Scientist: How does a binder grip a fairly flat surface where greasy side chains lie right beside charged ones? That is the problem with this site on a thiamine-binding protein domain-containing protein from the Terrabacteria group. Our binder is a nanobody, numbered sequentially along its chain rather than by an antibody scheme.

The target is: MGLLSRPQTGGLRGNRTVVNTCRVEFVIEPFSDGQPGAHVLAGISAIEAQGLMVAMGPFGSVVEGPTEAVSDAISSMVKSAMADGANRVLVEVTTAP

The starting nanobody is: EVQLVESGGGLVQPGGSLRLSCAASGRTSNTFGMGWYRQAPGKGRELVAGIFPSLGHTGYADSVKGRFTISRDNAKNTLYLQMNSLRPEDTAVYYCAFELLDRALRQLTLTTYWGQGTLVTVSS

A model of the two together, with the target as the first chain:
């Protein structure tokens, strides 16, 4: 494996160059009193389990990363948030600057 | 830096109405979200209503849906909360907040700016 006979498969082009990256802004509803509710925490945790860092604020959250990884993480986030009581998840995916 | 000044709080009877205003000054580009939180005595601060410009969405806490309306006047850089059919449980200090998405030193961050709060009391 360290023989480099198998390429890195992360962002497809992540070995020595900038990989294709995206930014996802998202909101998980309903809004909770005082603290993020179970549905919000479930969604955030699903993204973090994929190894991504979430910038979490009082209104919503943002994640950036390689497009393949972020896409997989958002799929997991939606599943987990809905399973724990989310009734709406809004996302916007854009190219990262 | 962003500075926020709330106004419009006061004493009102149940069933009444108030309109809160939040004037924003300073840099407000890259705003991820803007909205209103409230905090009743002895309770945590809760999100009441928010506008999310990039998502094109306006969201409300279930407890205020149908009674409260958040809006923005872009020309005046002012956020409003129209509160109708007020109830005693709406009594709280209401806080305006703007959340900006920034990149500094290649790190993505959300920075929240808060106003000082305006008291709303709903009582007979």
């Amino acid at each position: 494996m360290g023989l480099l006979s198998r390429p890195q498969t992360g962002g497809l082009r992540g070995n020595r160059t900038v990989v294709n990256t995206c930014r996802v802004e998202f909101v998980i509803e309903p809004f909770s009193d005082g603290q993020p509710g179970a549905h919000v925490l479930a969604g955030i945790s699903a993204i973090e389990a994929q190894g991504l860092m979430v910038a979490m604020g009082p209104f919503g959250s943002v994640v950036e990363g390689p497009t393949e990884a972020v896409s997989d993480a958002i799929s997991s986030m939606v599943k987990s948030a809905m399973a724990d009581g989310a009734n709406r998840v809004l996302v916007e995916v854009t190219t990262a600057p | 830096e962003v500075q926020l000044v709330e106004s419009g709080g006061g004493l009102v009877q149940p069933g009444g109405s108030l309109r809160l205003s939040c004037a924003a000054s300073g840099r407000t580009s890259n705003t991820f979200g803007m909205g209103w939180y409230r905090q009743a005595p002895g309770k945590g601060r809760e999100l009441v209503a928010g506008i999310f410009p990039s998502l094109g969405h306006t969201g409300y806490a279930d407890s205020v849906k149908g009674r409260f309306t958040i809006s923005r006047d872009n020309a005046k850089n002012t956020l409003y909360l129209q509160m109708n059919s007020l109830r005693p449980e709406d009594t709280a200090v209401y806080y305006c907040a703007f959340e900006l998405l920034d990149r500094a030193l290649r790190q993505l961050t959300l920075t929240t700016y808060w106003g000082q709060g305006t008291l709303v009391t709903v009582s007979s």

Colleague: The site spans β-strands, where the target's Val27, Val62 and Leu90 lie among Arg23, Glu25, Glu29 and Glu64, and a loop bearing Pro58 and Phe59. All structures and outcomes here are a model's predictions, plausible but unconfirmed by measurement. Each mutant is compared with the template, the best design up to that point.

Scientist: What does L100K, in CDR3, do?

Colleague: Predicted affinity is essentially unchanged. Neither leucine nor lysine makes lasting contact with the target, which probably explains why the charge is tolerated. The template stays as it is.

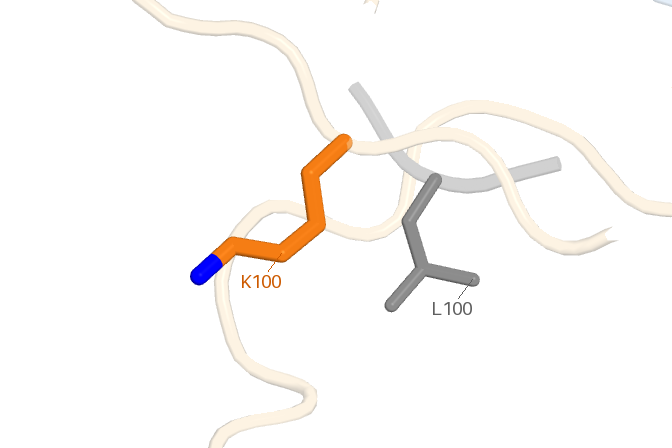
L100K, with no target residue near enough to draw; close-ups show the old side chain in gray, the new in orange and target residues in blue. Dashes in these pictures mark polar contacts in a single prediction; the text goes by what most predictions agree on, which may be fewer bonds.

Scientist: And G35M, in CDR1?

Colleague: It is predicted to bind about as tightly, and is not kept. Glycine grazes the target's Phe59, and methionine only brushes that ring and Pro58. Meanwhile the binder's Tyr37 loses its hydrogen bond to the Pro58 backbone, so the added bulk seems to rearrange contacts without improving them.

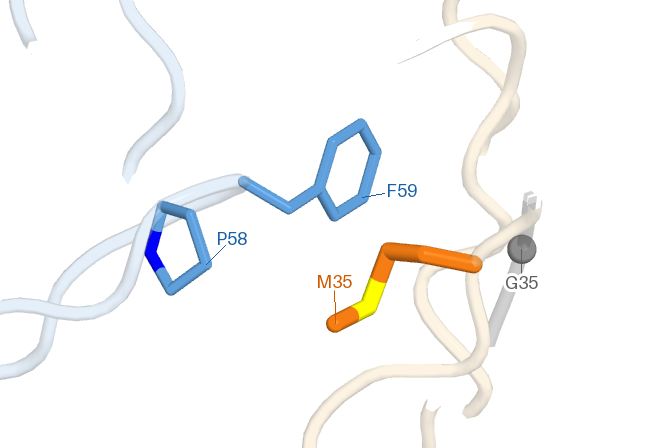
G35M beside the target's Pro58 and Phe59.

Scientist: What about T112L, in CDR3?

Colleague: This mutant is predicted to bind more tightly and becomes the template. Threonine rests against the target's Pro58, while leucine reaches Phe59 too. Covering more of that nonpolar loop may outweigh the binder's Tyr37 losing its hold on Pro58.

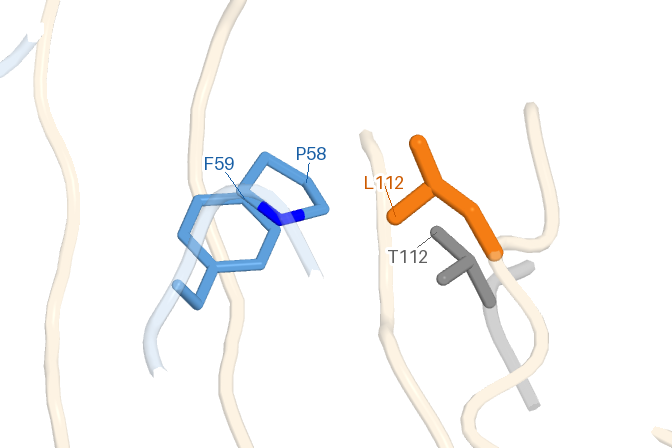
T112L with the target's Pro58 and Phe59.

Scientist: Suppose S54T, L108F and L110V come together.

Colleague: Predicted affinity decreases sharply, and the model cannot place the binder reliably. In the template, Ser54 of CDR2 hydrogen-bonds to the target's Glu25. In CDR3, Leu108 lies along the target's Val62 to Glu64, and Leu110 covers Ala55, Met56 and Val62. Any of the replacements could be responsible, and none is kept.

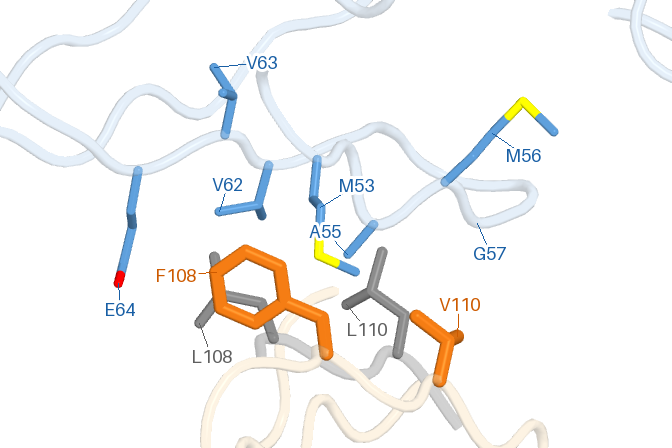
L108F and L110V near the target's Ala55, Met56, Val62 and Glu64.

Scientist: How about G33R, G35D and L112P?

Colleague: That is expected to be a far weaker binder, with no trustworthy docked position, so it is dropped. Both CDR1 glycines skim the target's Phe59, and the binder's Leu112 leans on Pro58 and Phe59. Charges may crowd that ring, or proline may distort CDR3, but the effects cannot be separated.

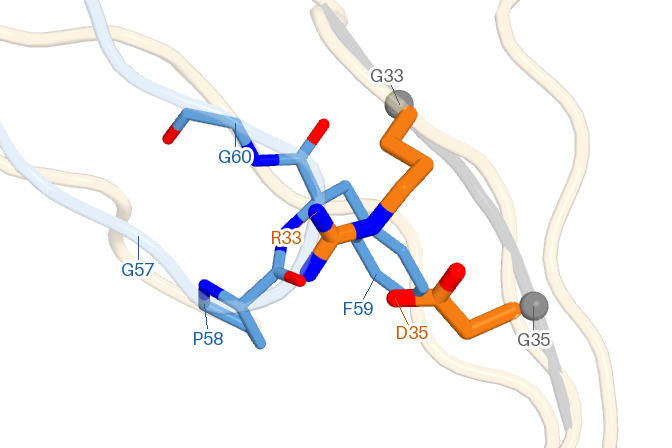
G33R and G35D, laid onto the earlier design's pose, by the target's Pro58 and Phe59.

Scientist: What happens with E99W, in CDR3?

Colleague: It is expected to reduce affinity greatly, leaving the binding arrangement uncertain. The binder's Glu99 runs along the target's Gly57 to Phe59 and hydrogen-bonds to the Phe59 backbone. Tryptophan cannot accept that bond, and its bulk may not fit among the present neighbours. The template keeps glutamate.

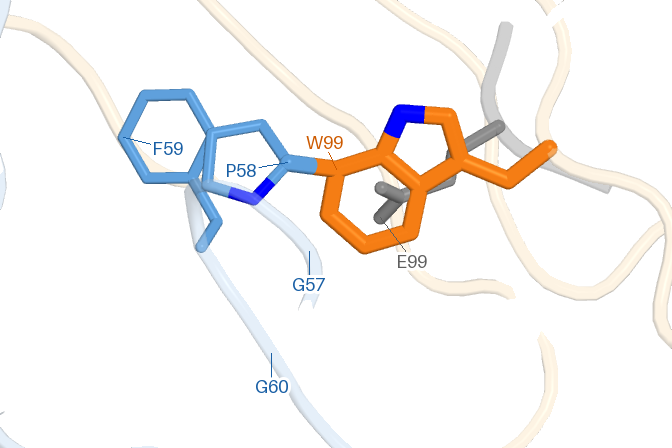
E99W at the target's loop from Gly57 to Gly60.

Scientist: And L110Q?

Colleague: Predicted affinity falls steeply, and no dependable complex emerges. The binder's Leu110 covers a nonpolar patch made of the target's Ala55, Met56 and Val62. Glutamine is similar in size, but its amide would probably shed water there without finding good partners. Leucine stays.

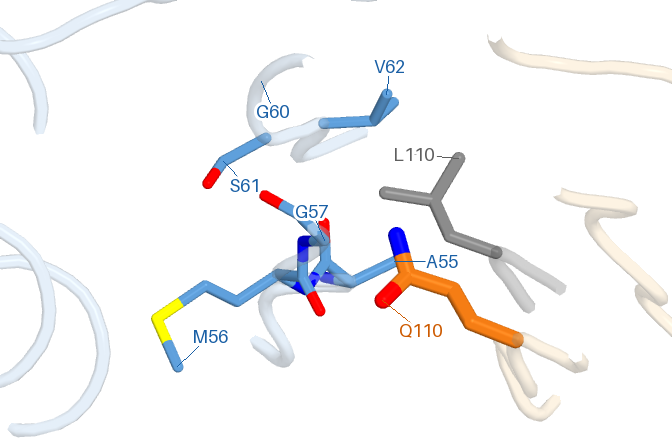
L110Q facing the target's Ala55, Met56 and Val62.

Scientist: What does L112V give?

Colleague: It is predicted to bind more weakly and is set aside. Valine still meets the target's Pro58 but no longer reaches Phe59, suggesting that leucine's length helps in this template.

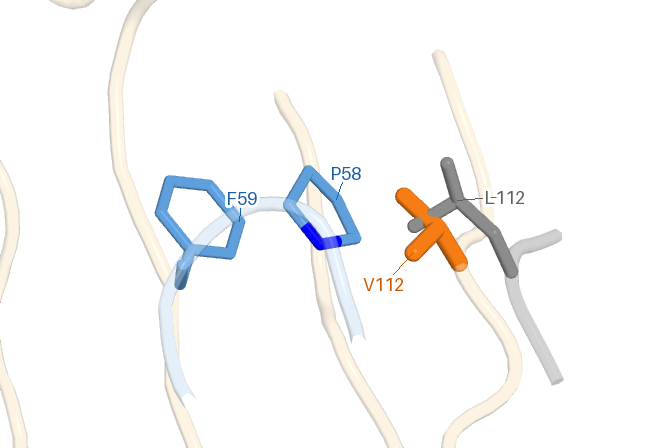
L112V next to the target's Pro58 and Phe59.

Scientist: How does L110Y fare?

Colleague: A much weaker binder is expected, without a convincing fit to the target. Tyrosine brings a rigid ring and a hydroxyl to the small patch around the target's Ala55 and Val62. Taken with glutamine, it suggests a preference for a compact, wholly nonpolar side chain, and the template retains one.

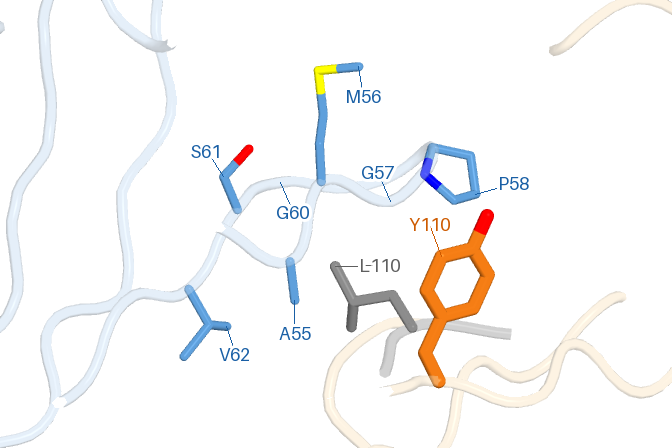
L110Y with the target's Ala55, Met56, Gly57 and Val62.

Scientist: And L101I, also in CDR3?

Colleague: Predicted affinity increases, and isoleucine joins the template. Both isomers touch the target's Val62, so the contacts don't explain the gain. Branching closer to the backbone might steady the loop.

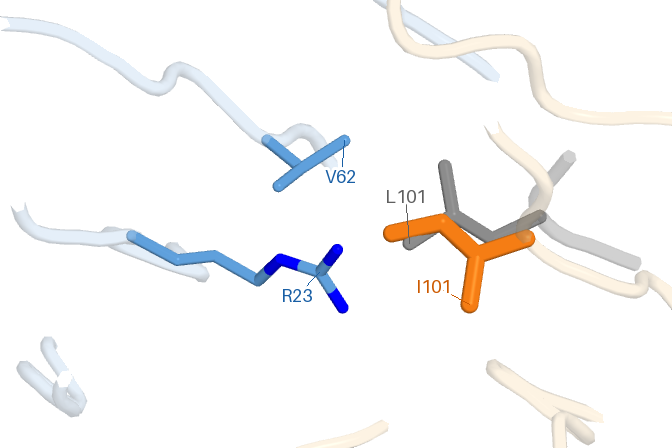
L101I near the target's Arg23 and Val62.

Scientist: What of S54R, Q107I and L108K together?

Colleague: They are expected to reduce affinity severely, and the model settles on no reliable placement. The binder's Ser54 sits lightly by the target's Glu25 and Glu92, Gln107 touches Met53, and Leu108 contacts Val62 and Glu64. Nearby acids evidently do not guarantee that added positive charges help, though no single replacement can be blamed. All are discarded.

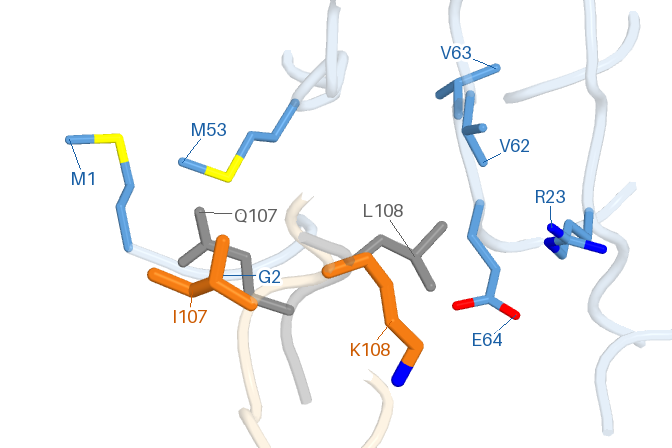
L108K and Q107I around the target's Met53, Val62 and Glu64.

Scientist: Take F52L and H57F in CDR2, along with E99W.

Colleague: The mutant is predicted to bind more tightly, and all three replacements enter the template. The binder's Leu52 keeps the target's Phe59 but gives up Val27 and Phe31. Phe57 loses histidine's hydrogen bond to the target's Glu29, while adding Val27 and Phe59 to its contacts with Glu29 and Leu90. Trp99 lies against the target's Pro58, without glutamate's backbone bond. Elsewhere, the binder's Asn30 gains a hydrogen bond to the target's Arg23, and Leu112 leaves Pro58.

Since E99W alone did so badly, its surroundings appear to matter. Perhaps the aromatic rings redistribute around the target's loop, but this mutant cannot apportion the credit.

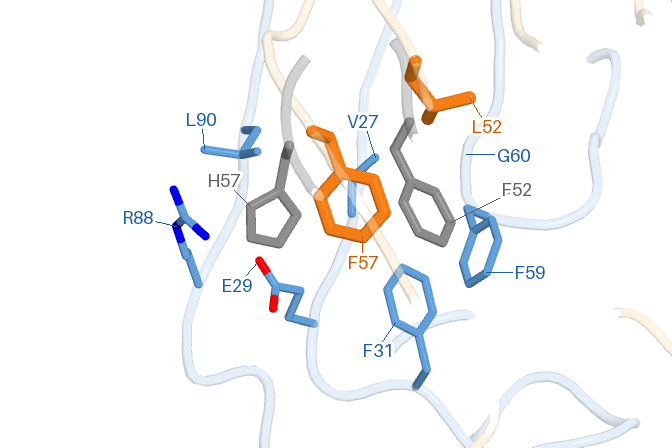
H57F and F52L among the target's Val27, Glu29, Phe31, Phe59 and Leu90.

Scientist: What does L55Y do in CDR2?

Colleague: It is predicted to bind far more weakly. Leucine nestles across the target's strands, touching Glu25, Phe26, Leu90, Val91 and Glu92, whereas tyrosine retains only Glu92. The ring is probably too large for that spot, so leucine remains.

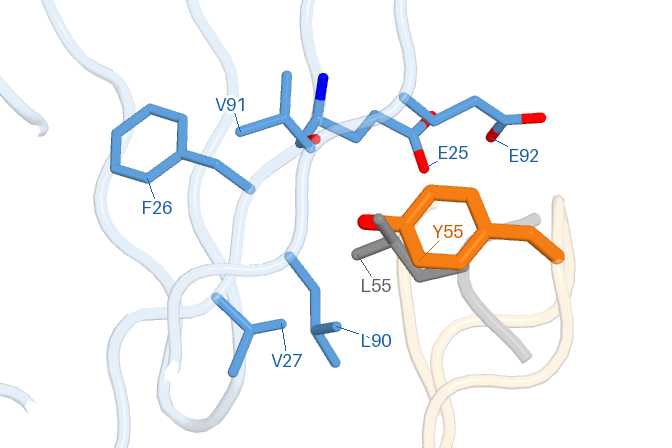
L55Y by the target's Glu25, Phe26, Leu90, Val91 and Glu92.

Scientist: And L108R?

Colleague: Predicted affinity decreases, so it is not adopted. Arginine forms a salt bridge with the target's Glu64, but approaches the like-charged Arg23 and abandons leucine's contacts with Ala55, Val62 and Val63. The binder's Leu110 loses Val62 as well. An exposed ion pair seems poor compensation for that nonpolar cover.

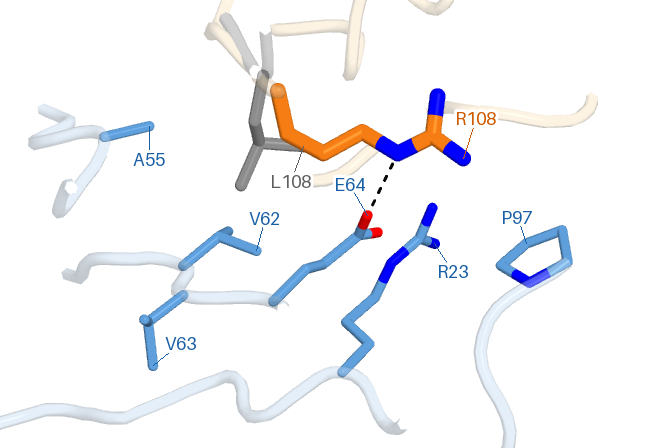
L108R with the target's Arg23, Ala55, Val62, Val63 and Glu64.

Scientist: How about G59I in CDR2, with Q107E and L110F?

Colleague: This is expected to be a weaker binder, and the template is unchanged. The binder's Ile59 gains contact with the target's Phe31 and Phe59, but Glu107 nearly lets go of Met53, and Phe110 trades the target's Val62 for Gly57. That shift fits a preference for leucine at 110, although the combination leaves the cause open.

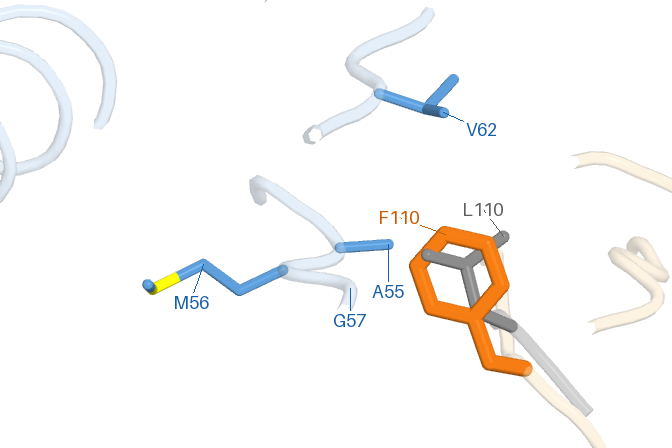
L110F over the target's Ala55, Met56, Gly57 and Val62.

Scientist: What is the outcome of L52R?

Colleague: It is expected to reduce affinity substantially and is left out. Arginine still touches the target's Phe59, hydrogen-bonds to its backbone and forms a salt bridge with Glu25. However, the binder's Phe32 loses Glu25 and Leu47 loses Pro58. Burying a charge and disturbing the neighbours may cost more than the new bonds repay.

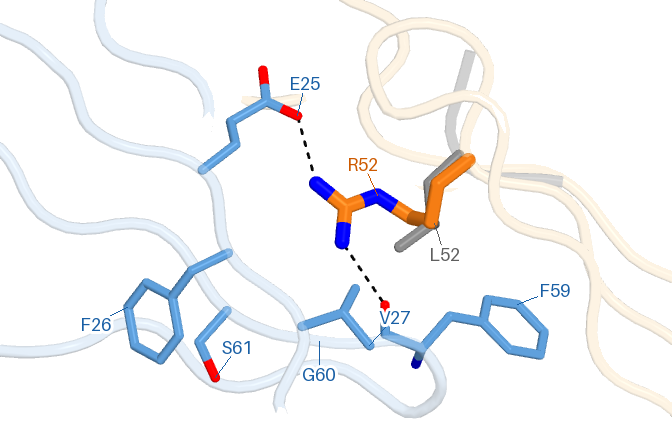
L52R near the target's Glu25, Val27 and Phe59.

Scientist: And L112T, which restores the starting residue?

Colleague: It is expected to enhance affinity, and threonine is carried forward. Neither side chain holds steady contact with the target now, so leucine's earlier advantage appears to have gone. The binder's Trp99 gains the target's Phe59, while Leu110 loses Met56. A smaller neighbour may let the tryptophan settle against the loop.

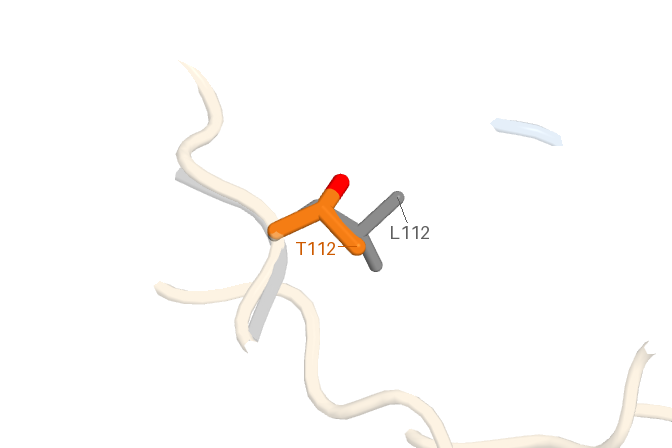
L112T, with no target residue close enough to be drawn.

Scientist: What about F57H, also a return to the starting residue?

Colleague: Predicted affinity decreases markedly, and phenylalanine stays. Histidine touches the same target residues, Val27, Glu29, Phe59 and Leu90, and even regains the hydrogen bond to Glu29, though the binder's Phe32 loses Val62. The contacts alone hardly explain so large a drop. Probably this largely greasy spot favors a nonpolar ring, which would make Phe57 important in this template.

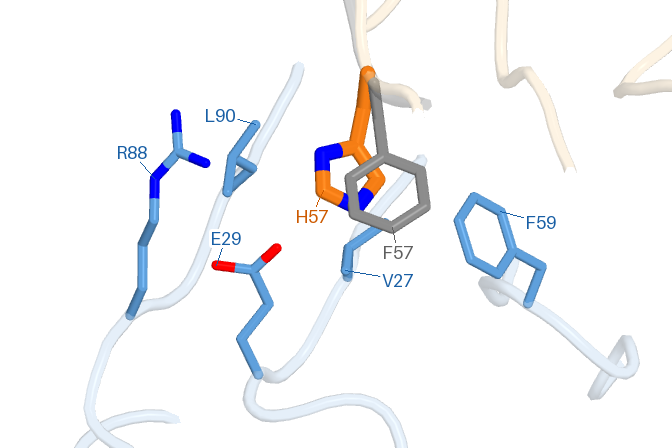
F57H amid the target's Val27, Glu29, Phe59 and Leu90.

Scientist: Which design comes out best overall?

Colleague: The one carrying F52L, H57F, E99W and L101I, with position 112 back at threonine. It is predicted to bind far more tightly than the starting nanobody, and its interface is modelled with confidence.

Its sequence is: EVQLVESGGGLVQPGGSLRLSCAASGRTSNTFGMGWYRQAPGKGRELVAGILPSLGFTGYADSVKGRFTISRDNAKNTLYLQMNSLRPEDTAVYYCAFWLIDRALRQLTLTTYWGQGTLVTVSS

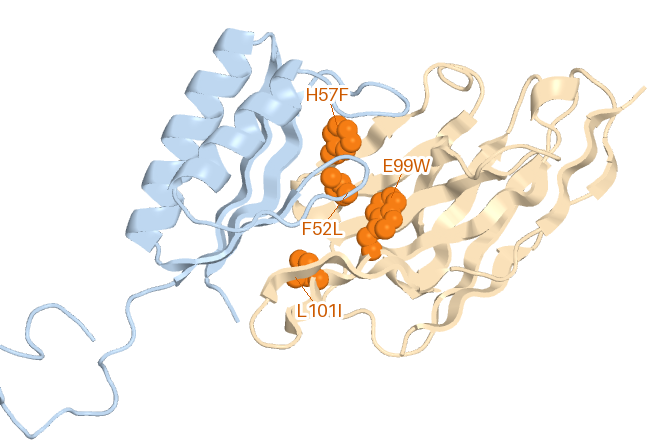
The whole final complex, with the target pale blue, the binder pale orange and side chains that differ from the start as orange spheres.

Scientist: So what does this target want from a binder?

Colleague: The predictions favor closely fitted nonpolar side chains. In CDR2, they favor leucine at 55 across the target's strands and phenylalanine at 57 over Val27, Phe59 and Leu90. The target's Pro58 and Phe59 are enclosed by the binder's Leu47, Leu52 and Trp99, with tryptophan favored only alongside the CDR2 replacements, and then with threonine at 112. Around the target's Val62, the binder's Phe32, Ile101, Leu108 and Leu110 supply the cover. Polar links complete the interface, from the binder's Asn30 to the target's Arg23 and from Arg103 to Glu64.

The predictions disfavor tyrosine at the binder's 55 or 110, glutamine at 110, histidine at 57 in the final setting, and arginine at 52 or 108. At this site, a new hydrogen bond or salt bridge is not expected to repay the loss of a good nonpolar fit.